Q: The target is a bacterial GIY-YIG domain-containing protein: MKAYMYILLCSNGQYYVGSTKNLEKRLEEHQMGNGSNFTKKHLPVKLMYFEEFDSITLAFRREKQIQNWSQGKKEALIKGDIALLKKLSNS

The starting minibinder is: MSERERRIRRELEQLAASVGMFGKKSKEEREVYRDTQILVELFRKGRIEELREAVKEKIEKYKREEPNLESRGKVAARIFVRGAKRLLRELEQ

Folding the sequences together gives this model.
Amino acid sequence: MKAYMYILLCSNGQYYVGSTKNLEKRLEEHQMGNGSNFTKKHLPVKLMYFEEFDSITLAFRREKQIQNWSQGKKEALIKGDIALLKKLSNS
Amino acid sequence: MSERERRIRRELEQLAASVGMFGKKSKEEREVYRDTQILVELFRKGRIEELREAVKEKIEKYKREEPNLESRGKVAARIFVRGAKRLLRELEQ
């Protein structure tokens, strides 16, 4: 039923964006080095942001939308700076 | 160190690493961090019986509190309970 899009800060300063039906299990997988090749290489990770959705399809669409954002837009989302995010999205 | 003690240590280290994914901005995140450190300290001092009882107590604490937590605190509490249950399984072997 519930699904999530989430953003991790990796040790190399980069953001990883993902989606999942089981947030806690997926976060544990990442931290244990079983999440993805990217996060495995850049442990430890920190959970910076997540959003809940009614389906994995919606969470995945959100992931793909955000994945291509600039670092500045991702940071604006993480900080909850909606005005900045709208400004950056309209430029 | 016995094989059992190595498995307990491994689960405790994984719990601590998972909790380390969270900041300490909220009261709930700070509490989860502090509770995790209590478990680590009990293990380091060889207080295995006390460790087992503390793990049981904290699982029940967070299961009771979880419905009232904010979203980040709820995730942190759930992460703690998941790891604590694995740790308890090893402690009760």

A: All structures and effects of sequence changes here are computed, not measured.

Q: Binder Q14 rests against target M32, while binder R82 lies along target E24, K25 and E28, forming a salt bridge with E28. How is binding affected by Q14R+R82E?

A: Very negatively, by prediction. No reliable bound arrangement emerges, so the starting design remains the template for further edits. Glutamate at 82 would plausibly repel the target's glutamates, though this candidate cannot separate the two edits.

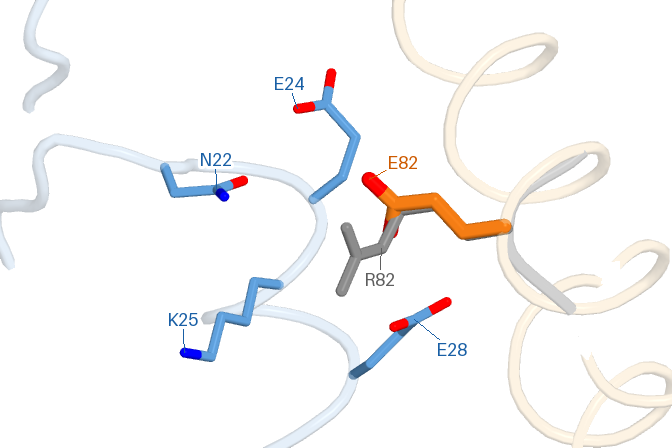
R82E overlaid on the template's pose near target N22, E24, K25 and E28, with the old side chain gray, the new one orange and target residues blue. Each close-up shows one of several predicted models, with close polar atoms joined by dashes; the text counts only contacts that most of the models share.

Q: Binder I38, in helix 2, has no lasting contact with the target. How does binding shift, if at all, with I38R?

A: Predicted binding shifts upward, and this becomes the template. R38 makes no lasting target contact either, and binder Q14 loses its packing against target M32, so the contacts don't explain the gain.

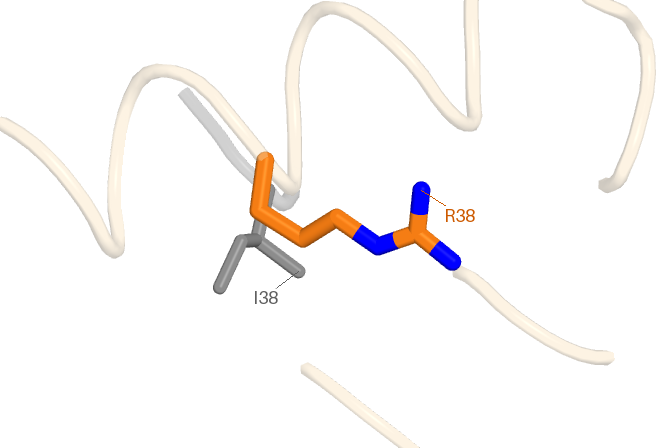
I38R, with no target residue near enough to draw.

Q: Binder R78, in helix 4, lies against target E24 and pairs with its charge. Does R78E push affinity up or down?

A: Far down, in the prediction, with no convincing placement on the target. The likely cause is that an attractive charge pair becomes two neighboring negative charges.

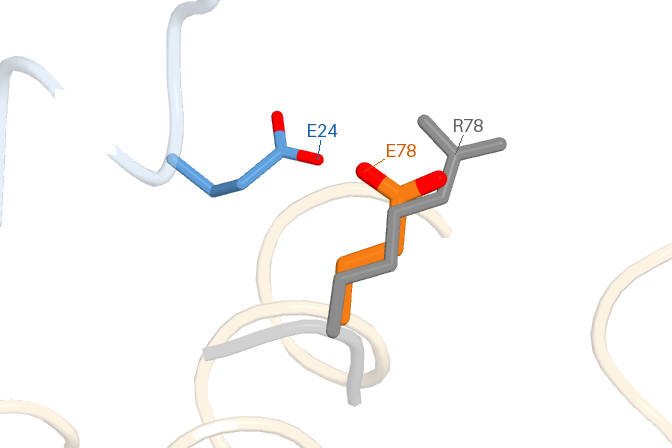
R78E beside target E24.

Q: Binder M21 nestles against target L27, Q31 and V45, with a backbone hydrogen bond to L47. Binder I79 touches target E24 and E28. Is M21Q+I79L worse at binding than the template?

A: Yes, it is predicted to be much worse. Yet both positions keep those contacts, and Q21 adds a hydrogen bond to the backbone of target L27. Burying a polar amide may be costly, or leucine's different branching may fit poorly, but the contacts don't settle it.

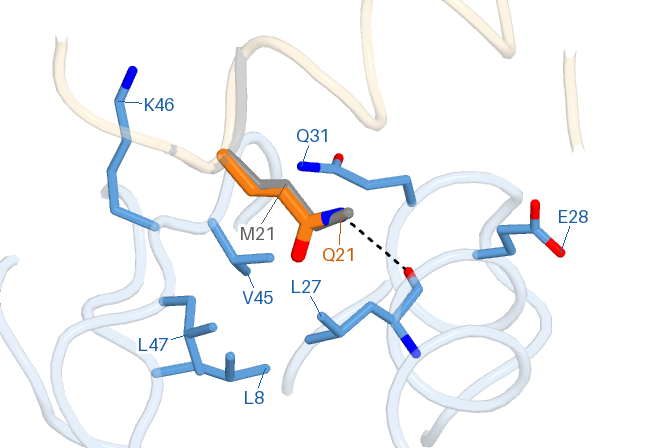
M21Q among target L27, Q31, V45, L47 and their neighbors.

Q: Binder A17 hydrogen-bonds through its backbone to target Q31. Is it true, as my colleague thinks, that A17H binds more poorly than the template?

A: Yes, the prediction agrees. H17 keeps that bond, adds another to the backbone of target Q31 and leans against that residue, while binder Q14 regains target M32. These additions don't account for the decline; perhaps the larger ring is awkward to accommodate.

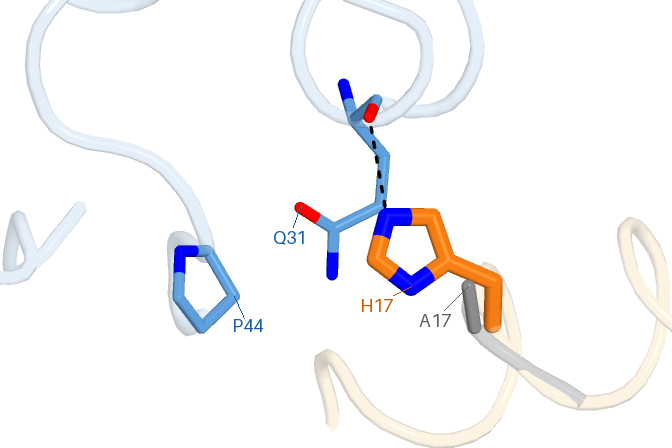
A17H near target Q31 and P44.

Q: Binder R78 forms a salt bridge with target E24, and binder I79 sits against target E24 and E28. What does R78V+I79R do to binding?

A: It sharply weakens predicted binding, leaving no dependable model of the complex. An arginine one position along apparently cannot make up for removing both the original charge and the isoleucine, though either edit could be responsible.

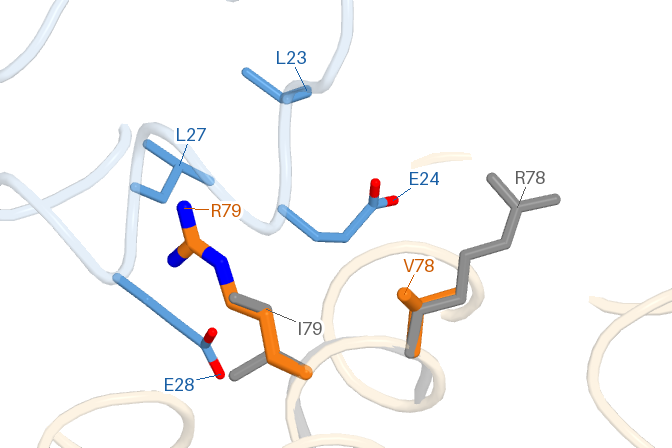
R78V+I79R overlaid on the template's pose near target L23, E24, L27 and E28.

Q: Binder S71 touches target F50, and binder R82 now meets target K25 and its salt-bridge partner E28. Which way, if any, does binding shift with S71T+R82E?

A: Steeply downward, as modelled, and the binder's position becomes uncertain. Threonine adds only a methyl group, making the charge reversal the stronger suspect.

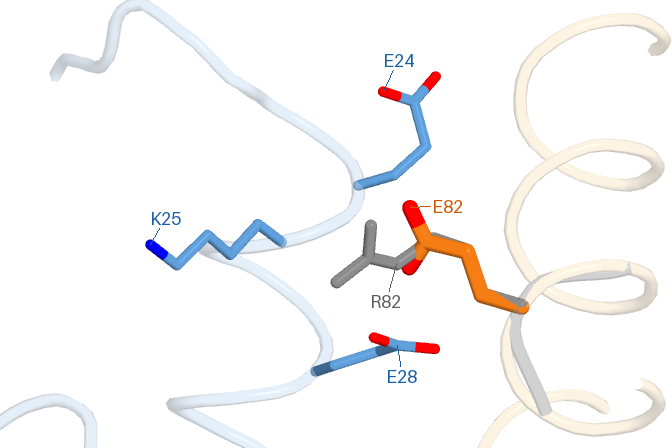
R82E superimposed on the template's pose beside target E24, K25 and E28.

Q: Does R82E alone, replacing that same partner of target K25 and E28, move affinity up or down?

A: Computed affinity falls a long way, with no trustworthy bound structure. This reversal is therefore enough by itself, probably because it breaks the salt bridge and puts negative charge near target E24 and E28.

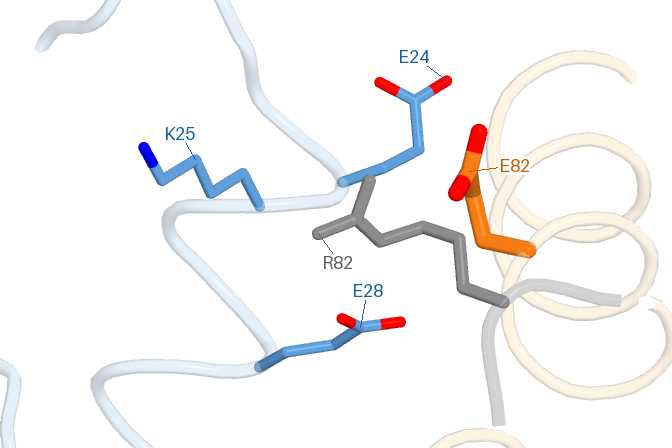
R82E with target E24, K25 and E28.

Q: Binder I79 contacts target E24 and E28, whereas binder V81 has no consistent target partner. Does I79A+V81I bind worse than the template?

A: Yes, far worse in the prediction, which cannot place it reliably. Alanine may leave a gap where isoleucine covers the nonpolar stems of the glutamates, although V81I could also disturb the binder's own packing.

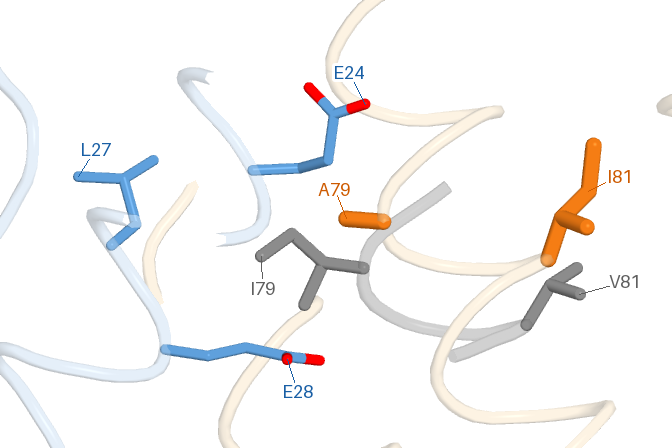
I79A+V81I with target E24, L27 and E28.

Q: Binder F22 rests on target L47, and binder R86 forms a salt bridge with target E28. My colleague expects F22R+R86G to weaken binding. Do you agree?

A: Yes, a large loss is predicted, and no clear binding mode remains. F22R puts charge at a hydrophobic contact, while R86G removes a charge pair and may loosen helix 4. Either could matter.

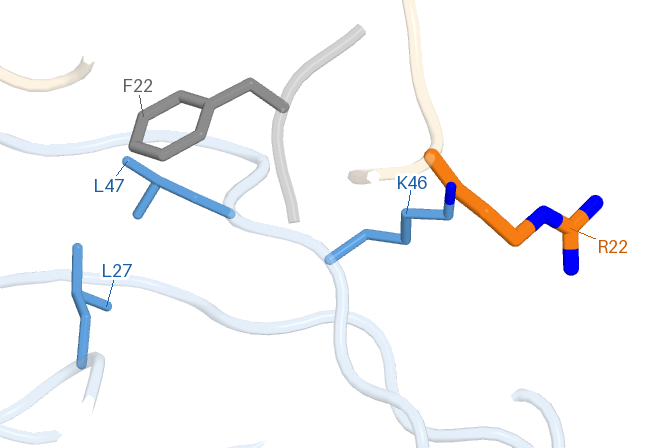
F22R overlaid on the template's pose near target L27, K46 and L47.

Q: Binder S18 only grazes target E28 and Q31, while binder R78 pairs with target E24. How does S18Q+R78Y affect binding?

A: Very unfavorably, as computed, with the docking left in doubt. Tyrosine cannot replace arginine's charge, and glutamine may crowd the space around serine, but their effects aren't separable.

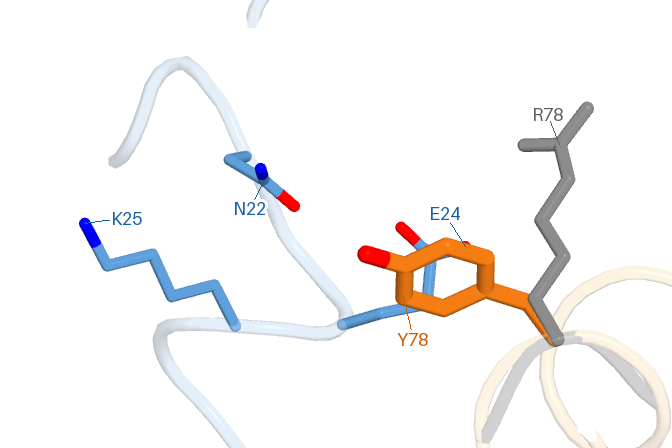
R78Y superimposed on the template's pose near target N22, E24 and K25.

Q: Binder S71 meets target F50, and binder I79 meets target E24 and E28. Does binding shift with S71W+I79N?

A: It is predicted to drop steeply, and no credible complex emerges. Tryptophan may be too bulky at 71, or asparagine too polar to replace isoleucine's packing.

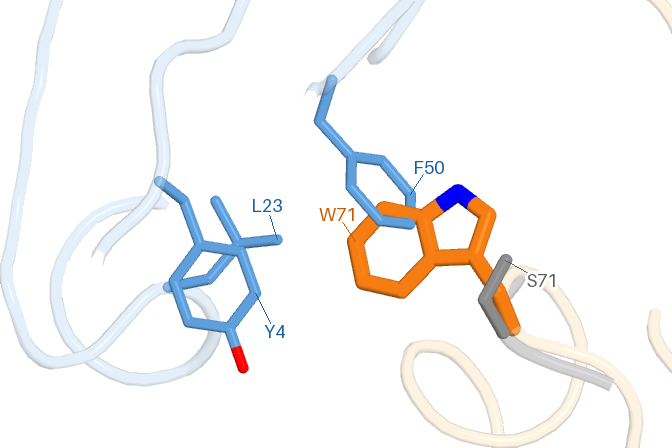
S71W overlaid on the template's pose beside target Y4, L23 and F50.

Q: With binder S71 against target F50 and binder R82 against target K25 and E28, does S71N+R82E raise or lower affinity?

A: It greatly lowers expected affinity, and the contacts become unreliable. Since R82E does that alone, this says little about asparagine at 71.

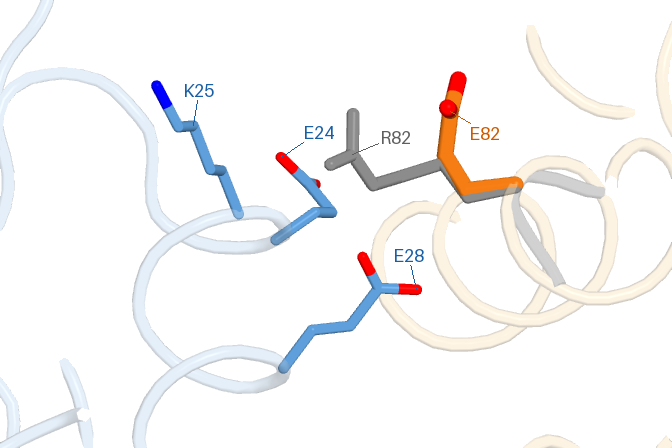
R82E laid over the template's pose with target E24, K25 and E28.

Q: In helix 1, binder E11 has no stable target contact, and binder Q14 only brushes target M32. Is E11F+Q14M worse at binding than the template?

A: No, it is predicted to be far better, and it becomes the template, retaining I38R. F11 and M14 both press against target M32, and M14 also touches target Q31 and hydrogen-bonds to it through the backbone. Covering the target's methionine with two hydrophobic side chains plausibly helps, though neither edit can take sole credit.

The binder also shifts. Its A17 gains contact with target K46 and a backbone hydrogen bond to L47, and its F22 reaches target F50. Binder M21 leaves target L27 and Q31, and binder G20 loses its backbone hydrogen bond to target K46. This rearrangement may contribute too.

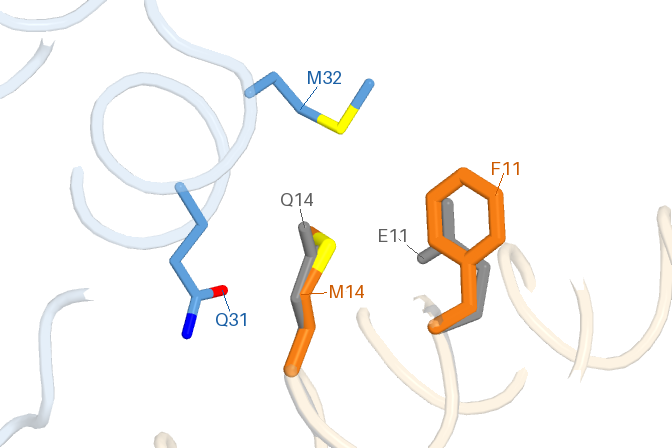
E11F+Q14M near target Q31 and M32, with the previous binder overlaid on the new pose.

Q: Binder R78 now simply rests against target E24, while binder R82 touches target E24, K25 and E28, keeping its salt bridge to E28. Is my colleague justified in expecting weaker binding from R78E+R82Y?

A: Yes, predicted binding is much weaker, without a well-defined complex. Removing two positive charges and adding a negative one probably suits this acidic patch poorly.

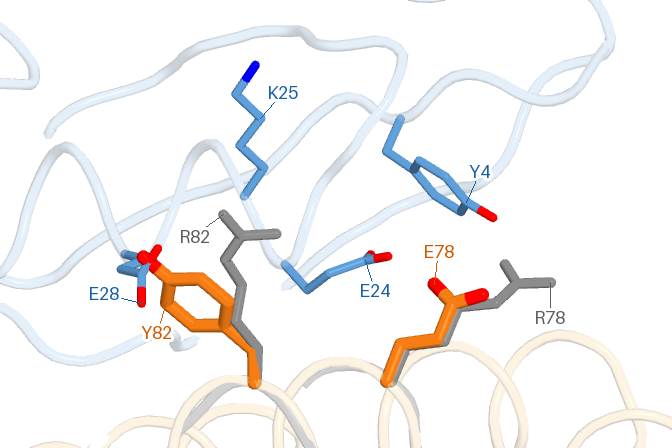
R78E+R82Y overlaid on the template's pose near target Y4, E24, K25 and E28.

Q: Binder M14 contacts target Q31 and M32, and binder M21 now lies along target L47, M48, Y49 and F50. How is binding affected by M14R+M21Q?

A: Very negatively, according to the prediction, which finds no secure placement. Both edits put polar groups where methionines pack, likely weakening hydrophobic contact. Both candidates containing M21Q fare badly, but neither isolates it.

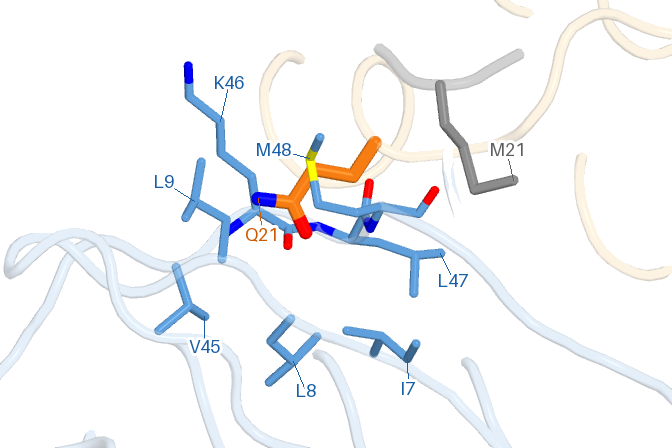
M21Q superimposed on the template's pose near target residues including V45, K46, L47 and M48.

Q: Which design is best overall?

A: The one carrying E11F+Q14M+I38R, predicted to bind far better than the start, with a confidently modelled interface: MSERERRIRRFLEMLAASVGMFGKKSKEEREVYRDTQRLVELFRKGRIEELREAVKEKIEKYKREEPNLESRGKVAARIFVRGAKRLLRELEQ

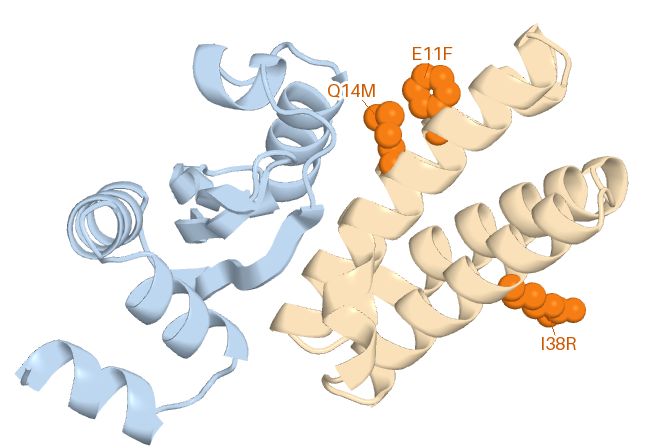
The whole final complex, with the target pale blue, the binder pale orange and the side chains of E11F+Q14M+I38R as orange spheres.

Q: What does this target want from a binder?

A: The predictions favor hydrophobic side chains on binder helix 1: F11 and M14 around target M32, and M21 and F22 against the target strand spanning L47 to F50. Small residues sit between them, with binder A17 hydrogen-bonding to the backbone of target L47 and binder S18 to target Q31.

On helix 4, they favor arginines at 78 and 82 facing target E24 and E28, the clearest evidence from single edits. Binder R86 also pairs with target E28. Nonpolar binder V75 covers target Y4 and F50, and binder I79 covers target L23, E24 and L27. Binder S71 and R72 add hydrogen bonds to target E52 and the F50 backbone, respectively. Away from the interface, binder R38 is favored for unclear reasons.

The predictions argue against glutamate at binder positions 78 and 82 and histidine at 17. Less certainly, because those edits come in pairs, they also discourage polar replacements at 21, 22 or 79, and shrinking 79.